# A nanobody interface on a nuclear transport factor 2 family protein

The target was a nuclear transport factor 2 family protein from Actinomycetes, possibly a single domain of a longer chain. The site spanned two helical segments and the loops and strands beside them, and the binder was a 120-residue nanobody (VHH). All structures and outcomes reported here came from a structural model and remain untested predictions.

Target sequence: MSDNVVSRFFELGAKEDLDGAWECFADDGVWILPEGDGPGTTLNKQEIREHIEKMNELSHQITAQGLEGVFEKPVFLTGGEQAVVEWSLRKIGGDVIERGIDLFTLRDGKILVKDVFRKA

Starting nanobody: QVQLQESGGGLVQAGGSLRLSCAASGRTDDLLEMAWFRQTPGKEREFVAAIRWSKGTPLYADSVKGRLTISRGNAKNTVSLQMNVLKPDDTAVYYCAAKVFGGSGQLVYWGQGTQVTVSS

This is the structural model for those sequences.
């Protein structure tokens, strides 16, 4: 099990421990989507559980299309309260189709904010 | 590293059956998913079926649904593809693939492939 909550979140999700991935968020934690008007749609803790389920279902469909999602090792900012994870969607063994970053804000070993940015 | 060994391919008449098997060896502690893809000359590899290792949840391409069954095999880290009511269009090289958690992301390994030929 990974030593930091960001890596643990991705590991638990990949292993389909969806409740474990969900519990990586603080009770007042949020997931901000790259879609939506203004700063993006913000999901609260309850909505995050549904979103994790949908992302897991999407990962099956992505595999069926010969694609893969790749998440890079988190890079922690000074102070250790924020981390950046670079990600991409790509053809397996091939070209990158889409990429972006997740900016995490952490509190007491939990994810307070997962802010998702997609390269235009 | 993970090595994959396919077996069970061969020549079969239309309407017949074959059972493919794939064994994963090496660094398999974090095995996430195993899958079958197939390829005919001049085409890209096509998804056939996948099975999530955690719960044994299968996923099938529409073209094979109801005729092919993927399951975890009796031997450790083995997946099987039971192929029934085979059609000439099922003729292809069948490749086993495995997804393994690699610490910060997913790694995909491929077998060498096994030929399935369905004659009319």
């Amino acid at each position: 099990m990974s030593d930091n909550v960001v890596s643990r979140f991705f590991e638990l999700g990949a292993k389909e421990d969806l409740d474990g991935a969900w519990e990586c968020f603080a009770d007042d934690g949020v997931w901000i989507l790259p879609e939506g008007d203004g700063p993006g749609t913000t999901l609260n803790k309850q909505e995050i559980r549904e979103h994790i389920e949908k992302m897991n279902e999407l990962s099956h469909q992505i595999t069926a299309q010969g694609l893969e999602g790749v998440f890079e090792k988190p890079v922690f900012l000074t102070g250790g309260e924020q981390a950046v994870v670079e990600w991409s969607l790509r053809k397996i063994g091939g070209d990158v189709i889409e990429r972006g970053i997740d900016l995490f804000t952490l509190r007491d070993g939990k994810i307070l904010v997962k802010d998702v940015f997609r390269k235009a | 590293q993970v090595q994959l060994q396919e077996s069970g391919g061969g020549l079969v008449q239309a309407g017949g059956s074959l059972r493919l098997s794939c064994a994963a060896s090496g660094r398999t502690d974090d095995l996430l998913e195993m899958a079958w893809f197939r390829q005919t000359p001049g085409k890209e590899r096509e998804f056939v079926a996948a099975i999530r290792w955690s719960k044994g949840t299968p996923l099938y391409a529409d073209s094979v649904k109801g005729r092919l069954t993927i399951s975890r095999g009796n031997a450790k880290n083995t997946v099987s593809l039971q192929m029934n009511v085979l059609k000439p269009d099922d003729t292809a090289v069948y490749y086993c693939a495995a997804k393994v958690f690699g610490g910060s992301g997913q790694l995909v390994y491929w077998g060498q492939g096994t030929q399935v030929t369905v004659s009319s």

Residues were numbered sequentially along each chain, without an antibody numbering scheme. In the starting complex, the binder's CDR1 loop lay against target Ala14 and Lys15, CDR2 around Glu16 and His60, and CDR3 against Glu11 and Lys73. Framework residues met target Ala64 and Ile92. Every mutation was in the binder, and each mutant was built from and compared with the best design so far, the incumbent.

## The CDR3 loop

Changing serine 104 to glycine was predicted to leave binding about the same. The serine had rested against target Lys73, whereas glycine, with no side chain, only grazed Ser7, Lys73 and Pro74. The serine contact apparently contributed little, and the starting design remained the incumbent.

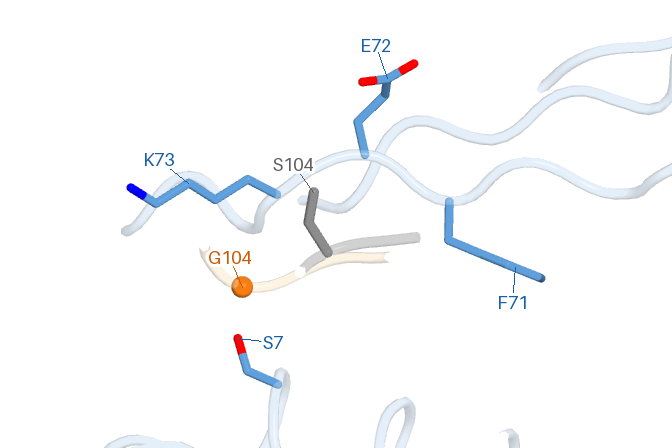
Serine 104 to glycine near target Ser7, Phe71, Glu72 and Lys73, with the old side chain in gray, the new in orange and target residues in blue. Here and below, any dashes link polar atoms that lie close in one sampled model; the description keeps to bonds found in a majority of the models.

Valine 108 to isoleucine was expected neither to help nor to hurt. Valine had brushed target Glu68 and Ile92, and the larger isoleucine settled against Glu68. Extra hydrocarbon beside a carboxylate probably offered little, and the mutation was not kept.

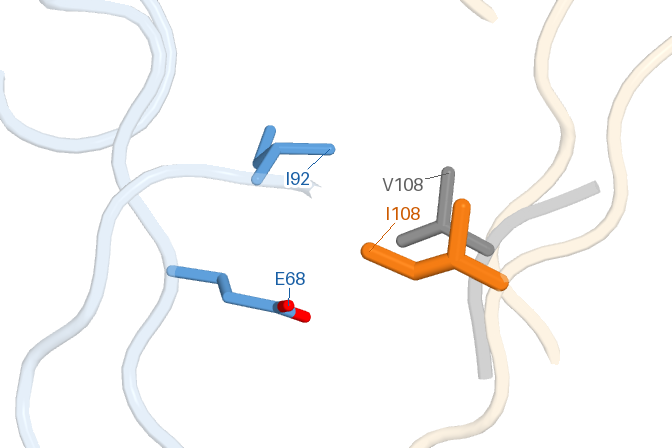
Valine 108 to isoleucine, with target Glu68 and Ile92.

Mutation of lysine 99 to glutamine made no appreciable difference to predicted binding. A faint contact with target Thr63 gave way to an equally faint one with Glu68, while binder Phe37 came to rest on target Gly66. The lysine's charge seemed dispensable in this design, but its removal earned nothing and was not adopted.

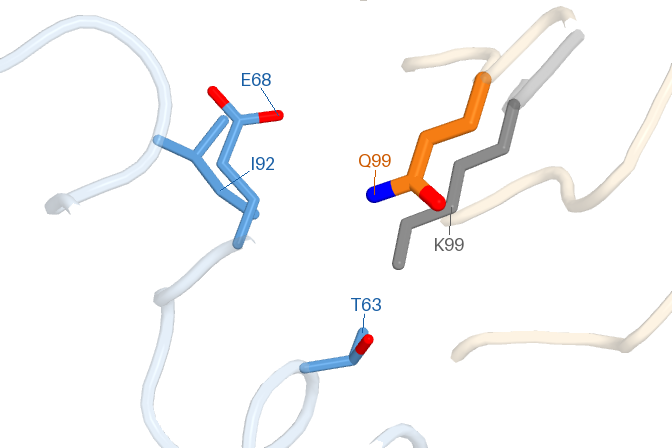
Lysine 99 to glutamine, with target Thr63, Glu68 and Ile92.

Phenylalanine 101 to arginine was predicted to weaken binding severely. The ring had lain against Glu11 on a target helix, and the mutant could no longer be placed reliably on the target. Although arginine could in principle pair with a glutamate, the position appeared to need an aromatic surface, and nearby target Lys15 may have opposed a positive charge. Phenylalanine stayed.

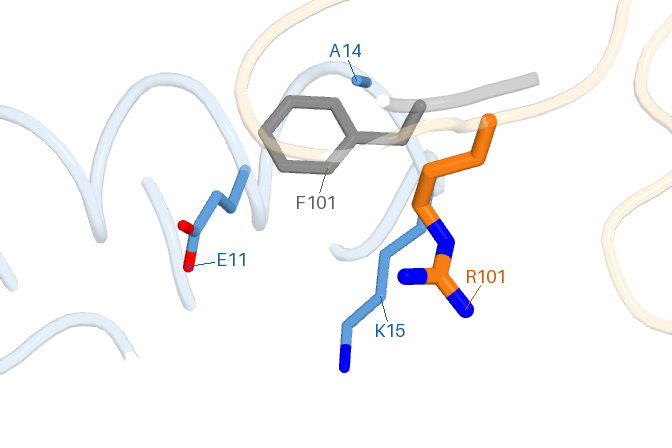
Phenylalanine 101 to arginine, with target Glu11, Ala14 and Lys15.

## CDR1 and CDR2

Together, glutamate 33 to glutamine and lysine 55 to arginine were expected to hurt greatly. Binder Glu33 in CDR1 had only skimmed target His60 and Thr63, and binder Lys55 in CDR2 had hardly reached target Glu16. The double mutant had no dependable binding orientation and was discarded. Such marginal contacts did not explain so large a loss.

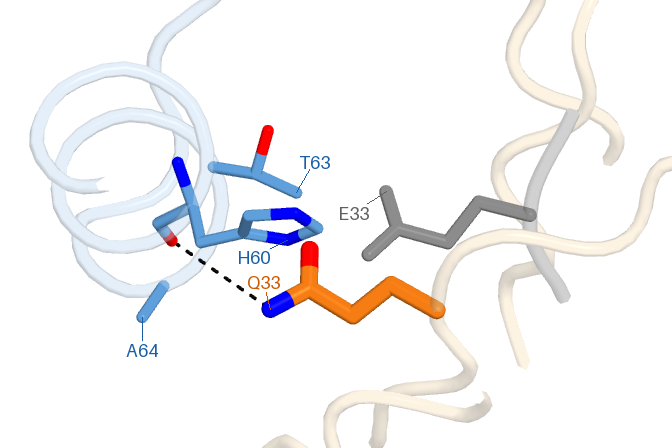
Glutamate 33 to glutamine, with target His60, Thr63 and Ala64.

On its own, lysine 55 to arginine left predicted binding essentially unchanged and was not retained. Arginine preserved the positive charge and the same glancing approach to target Glu16. The preceding loss therefore seemed to involve Gln33, alone or in combination with Arg55, at least in the starting background.

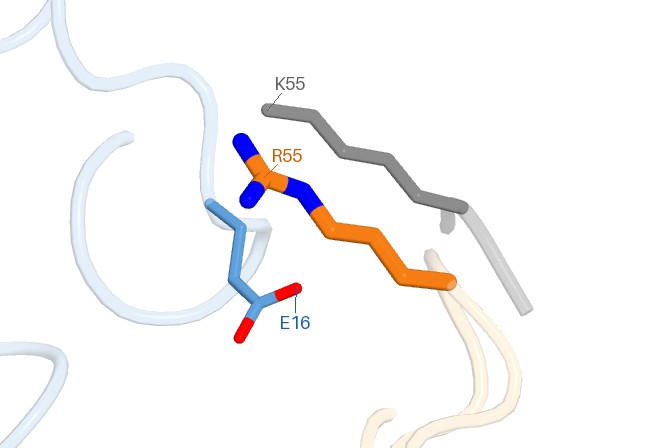
Lysine 55 to arginine, with target Glu16.

For serine 54 to alanine, the expected effect was negligible. The serine hydroxyl had formed a hydrogen bond with target Glu16, while alanine made only light contact with Lys15. The bond was apparently expendable, perhaps because binder Arg52 also engaged Glu16. The incumbent kept its serine.

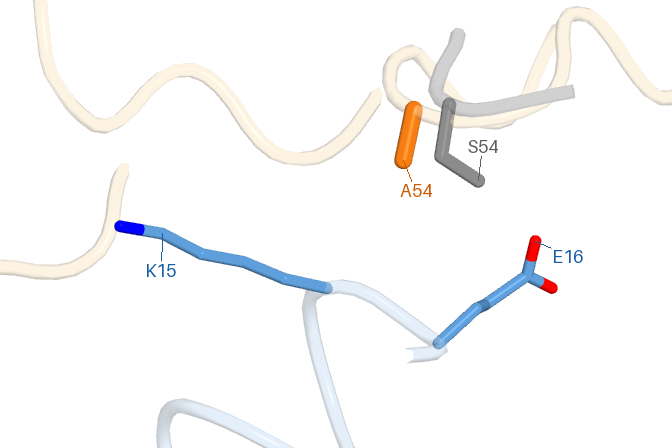
Serine 54 to alanine, with target Lys15 and Glu16.

Combining aspartate 30 to lysine with arginine 52 to asparagine was predicted to weaken binding drastically. Binder Asp30 had formed a salt bridge with target Lys15, despite lying near the like-charged Glu11. Binder Arg52 had lain against target Glu16 and His60, forming a salt bridge with the former and hydrogen bonds with Asn56, Ser59 and His60. The mutant yielded no trustworthy complex and was dropped. Repulsion between the new lysine and target Lys15 was a plausible cause, but the two mutations could not be separated.

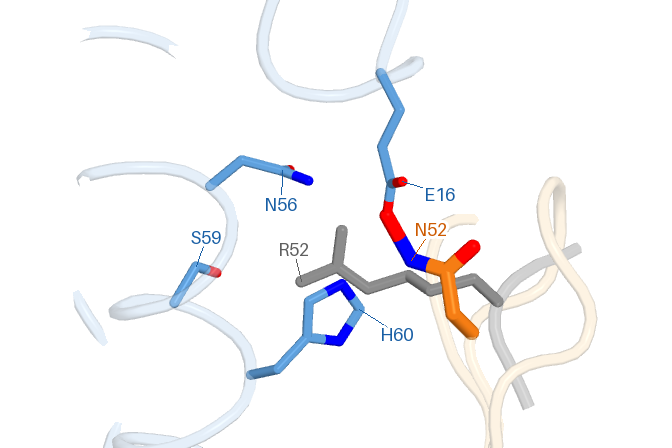
Arginine 52 to asparagine, with target Glu16, Asn56, Ser59 and His60.

## CDR3 along the N-terminal helix and the strands

Phenylalanine 101 to tryptophan was predicted to strengthen binding greatly. Where phenylalanine had met only target Glu11, the larger indole ring covered Phe10, Glu11 and Ala14. The backbone of binder Gly103 also gained a hydrogen bond to target Ser2, while binder Trp110 lost its contact with target Ile92. Set beside the arginine result, this suggested that the helix face rewarded a broad, uncharged ring able to bury its nonpolar surface. The mutant became the incumbent.

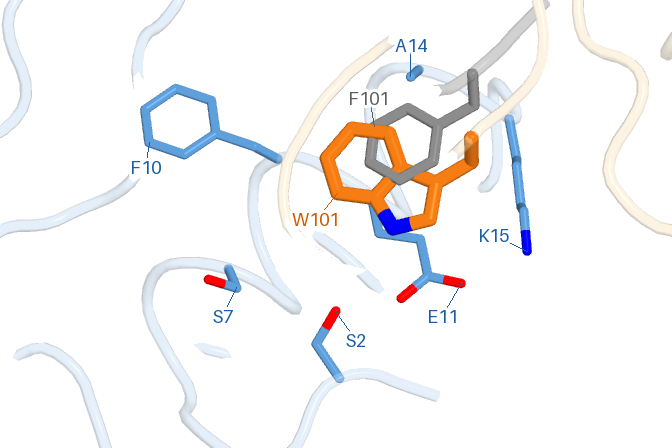
Phenylalanine 101 to tryptophan, with surrounding target residues including Phe10, Glu11 and Ala14.

Glycine 103 to aspartate was expected to help. The backbone hydrogen bond to target Ser2 disappeared, and the aspartate found no lasting partner. Elsewhere, binder Ser104 left target Lys73, and binder Gln106 formed a hydrogen bond with the backbone of target Gly69. The benefit was presumably indirect, possibly because replacing a flexible glycine altered the loop's preferred shape. Asp103 was carried forward.

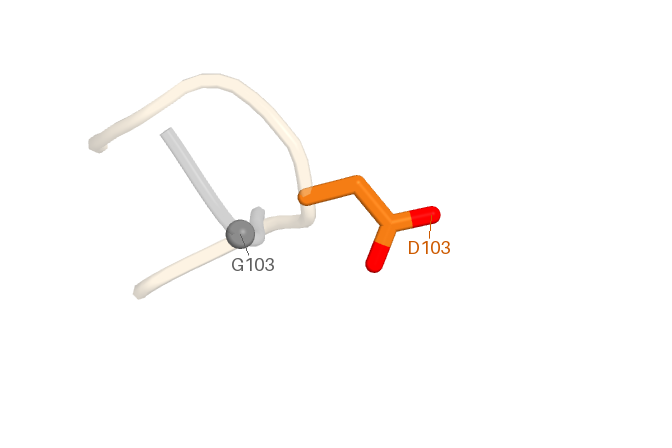
Glycine 103 to aspartate, with no target residue near enough to be drawn.

Replacing valine 108 with aspartate was predicted to strengthen binding. Valine made no persistent target contact in the incumbent, and aspartate brought a negative charge close to target Glu68, an arrangement that is ordinarily unfavorable. The contacts did not account for the gain, although an exposed position might have suited a well-solvated side chain. This mutant became the new incumbent.

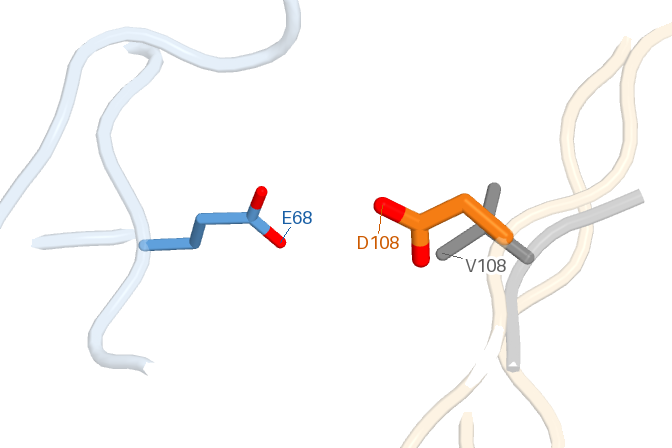
Valine 108 to aspartate, with target Glu68.

## CDR2 and CDR3 at the edges of the site

The pairing of serine 54 to tyrosine with glutamine 106 to isoleucine was expected to hurt. Tyrosine gave up the serine's contact and hydrogen bond with target Glu16 and leaned on Lys15 instead. Gln106 had by then only grazed target Gly69, and isoleucine grazed Ala14. Binder Phe47 parted from target Ala64 and Gly66, and binder Arg52 lost its hydrogen bond to the target Ser59 backbone. New hydrogen bonds, between the backbones of binder Asp62 and target Ala64 and between binder Trp101 and target Ser2, apparently did not compensate. These scattered changes suggested that the nanobody had shifted, though neither mutation could be singled out, and both were rejected.

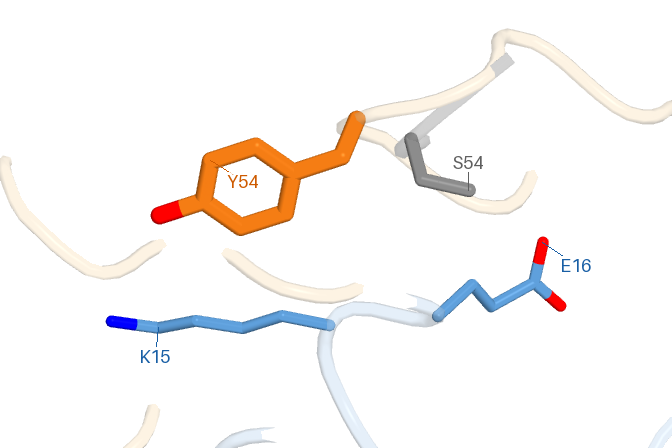
Serine 54 to tyrosine, with target Lys15 and Glu16.

Arginine 52 to leucine had little effect on predicted binding. The salt bridge with target Glu16 and the hydrogen bonds with Ser59 and Thr63 were lost, leaving only nonpolar contact with His60. Polar bonds at a surface compete with water, so their net value may have been small. Arg52 was retained, but it was not indispensable in this incumbent, which cautioned against blaming it alone for the earlier loss with Lys30 and Asn52.

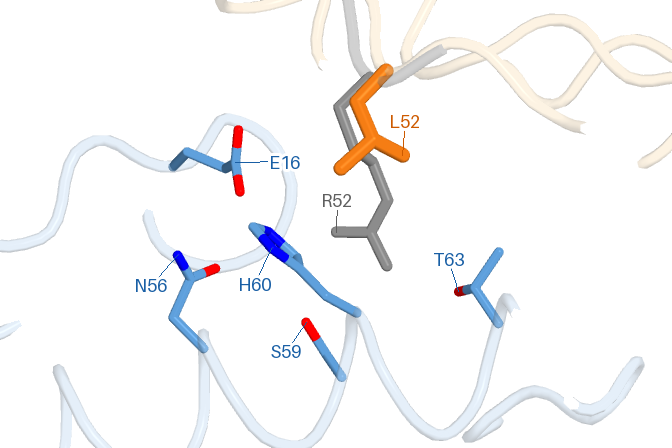
Arginine 52 to leucine, with target Glu16, Asn56, Ser59, His60 and Thr63.

Glutamate 33 to glutamine, made alongside glycine 105 to valine, was predicted to strengthen binding. Gln33 skimmed target Thr63 just as glutamate had. Gly105 had lacked a stable contact, whereas valine lay against target Glu72 and Lys73, whose side chains offer nonpolar stems beneath their charged tips. Binder Arg52 meanwhile lost hydrogen bonds to target Thr63 and the Ser59 backbone. The valine contact was a plausible source of the gain, but neither mutation was tested alone. Both entered the incumbent, so the earlier loss involving Gln33 had apparently depended on its context.

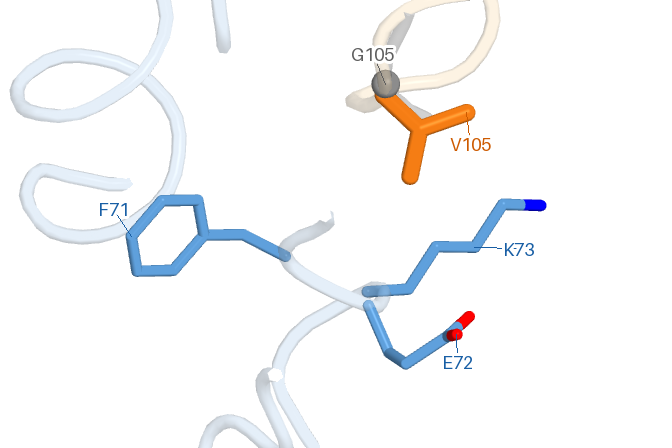
Glycine 105 to valine, with target Phe71, Glu72 and Lys73.

No real change was expected from aspartate 103 to asparagine. Both side chains only just reached target Lys73, and binder Arg52 recovered its hydrogen bonds to target Thr63 and the Ser59 backbone without evident benefit. The equivalence of the neutral amide suggested that charge was not what mattered at position 103. Aspartate remained.

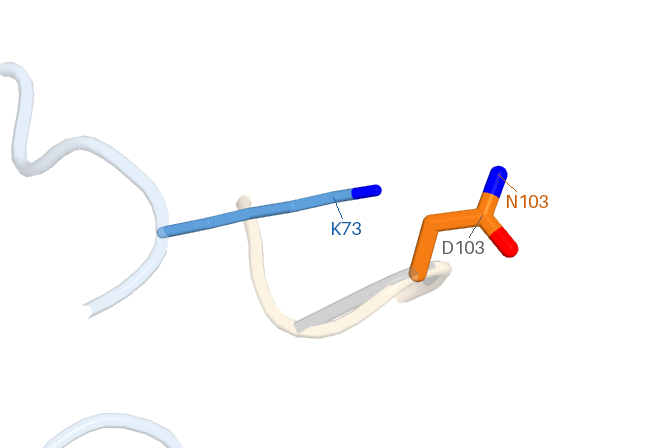
Aspartate 103 to asparagine, with target Lys73.

With leucine 59 to isoleucine and aspartate 108 to glutamate, predicted binding stayed level. Isoleucine kept the leucine's contacts with target His60 and Thr63 and added Ala64, while glutamate, like aspartate, sat near target Glu68. Each mutation preserved the character of its side chain, which probably explained the tolerance. Neither was adopted.

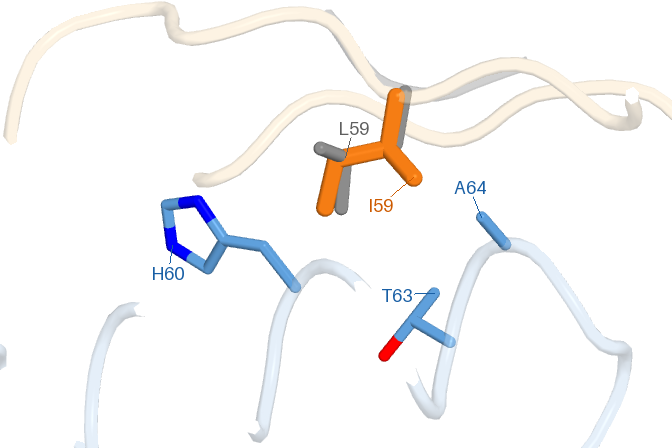
Leucine 59 to isoleucine, with target His60, Thr63 and Ala64.

Threonine 57 to asparagine was predicted to weaken binding. Threonine had lightly touched target His60, and asparagine held no consistent contact. So small a change at the interface hardly explained the result, although the branched threonine may have supported the shape of CDR2. The incumbent was unchanged.

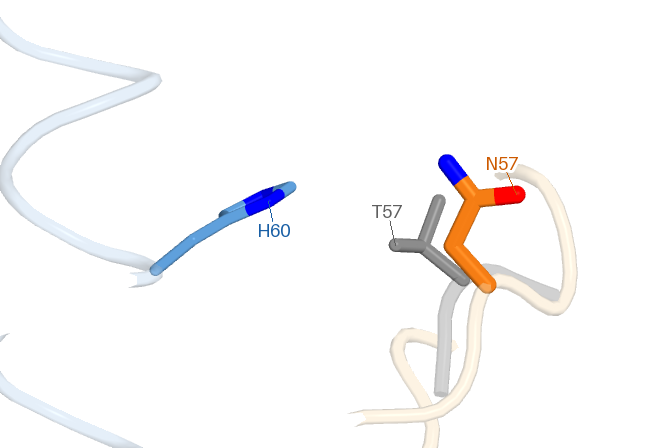
Threonine 57 to asparagine, with target His60.

Exchanging aspartate 108 for tyrosine was expected to hurt. The mutation removed the like-charge pairing with target Glu68, placed a ring against Ile92 and restored the hydrogen bond from binder Gln106 to the target Gly69 backbone. These seemingly favorable changes did not explain the loss, and aspartate was kept. Across its variants, position 108 appeared to prefer an acidic side chain to a hydrophobic or aromatic one.

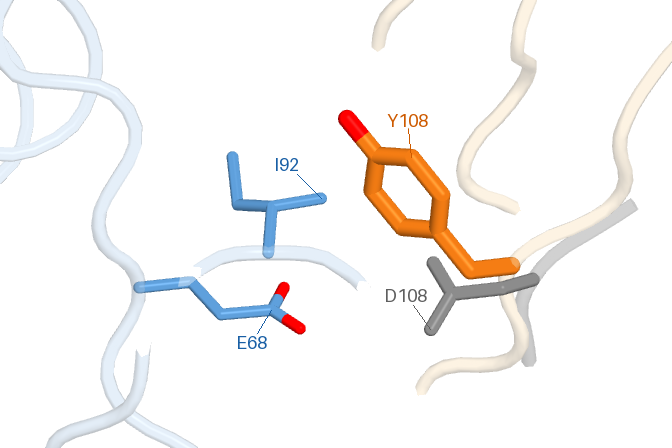
Aspartate 108 to tyrosine, with target Glu68 and Ile92.

## The assembled interface

The best design carried Gln33, Trp101, Asp103, Val105 and Asp108. It was predicted to bind far more strongly than the starting nanobody, through a confidently modelled interface.

Final nanobody: QVQLQESGGGLVQAGGSLRLSCAASGRTDDLLQMAWFRQTPGKEREFVAAIRWSKGTPLYADSVKGRLTISRGNAKNTVSLQMNVLKPDDTAVYYCAAKVWGDSVQLDYWGQGTQVTVSS

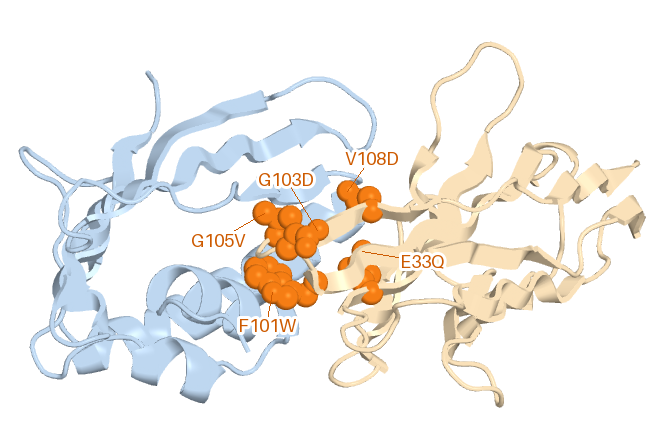
The whole final complex, with the target in pale blue, the binder in pale orange and side chains that differ from the start as orange spheres.

The predictions favored, above all, a large aromatic side chain at binder position 101, covering target Phe10, Glu11 and Ala14. Beside it, binder Leu32 lay on target Ala14 and Lys15, and the acidic binder Asp30 paired with Lys15. Elsewhere in CDR3, the model preferred aspartate or asparagine at 103 and an acid at 108, neither explained by direct contacts. Valine at 105, against target Glu72 and Lys73, was favored in combination with Gln33.

Around target His60, the preferred design used an aliphatic residue at 59, threonine at 57, and arginine at 52, where leucine served about equally well. A small residue sufficed at 54. Framework aromatics completed the interface, with binder Phe47 on target Thr63, Ala64 and Gly66 and binder Phe37 and Trp110 on target Ile92, while binder Lys99 formed a salt bridge with target Glu68.

The predictions argued against arginine at 101, asparagine at 57 and tyrosine at 108. They also disfavored Lys30 with Asn52, Tyr54 with Ile106 and, in the starting background, Gln33 with Arg55. Overall, broad aromatic coverage of the N-terminal helix was favored, whereas an individual hydrogen bond or salt bridge was a poor guide to the predicted outcome.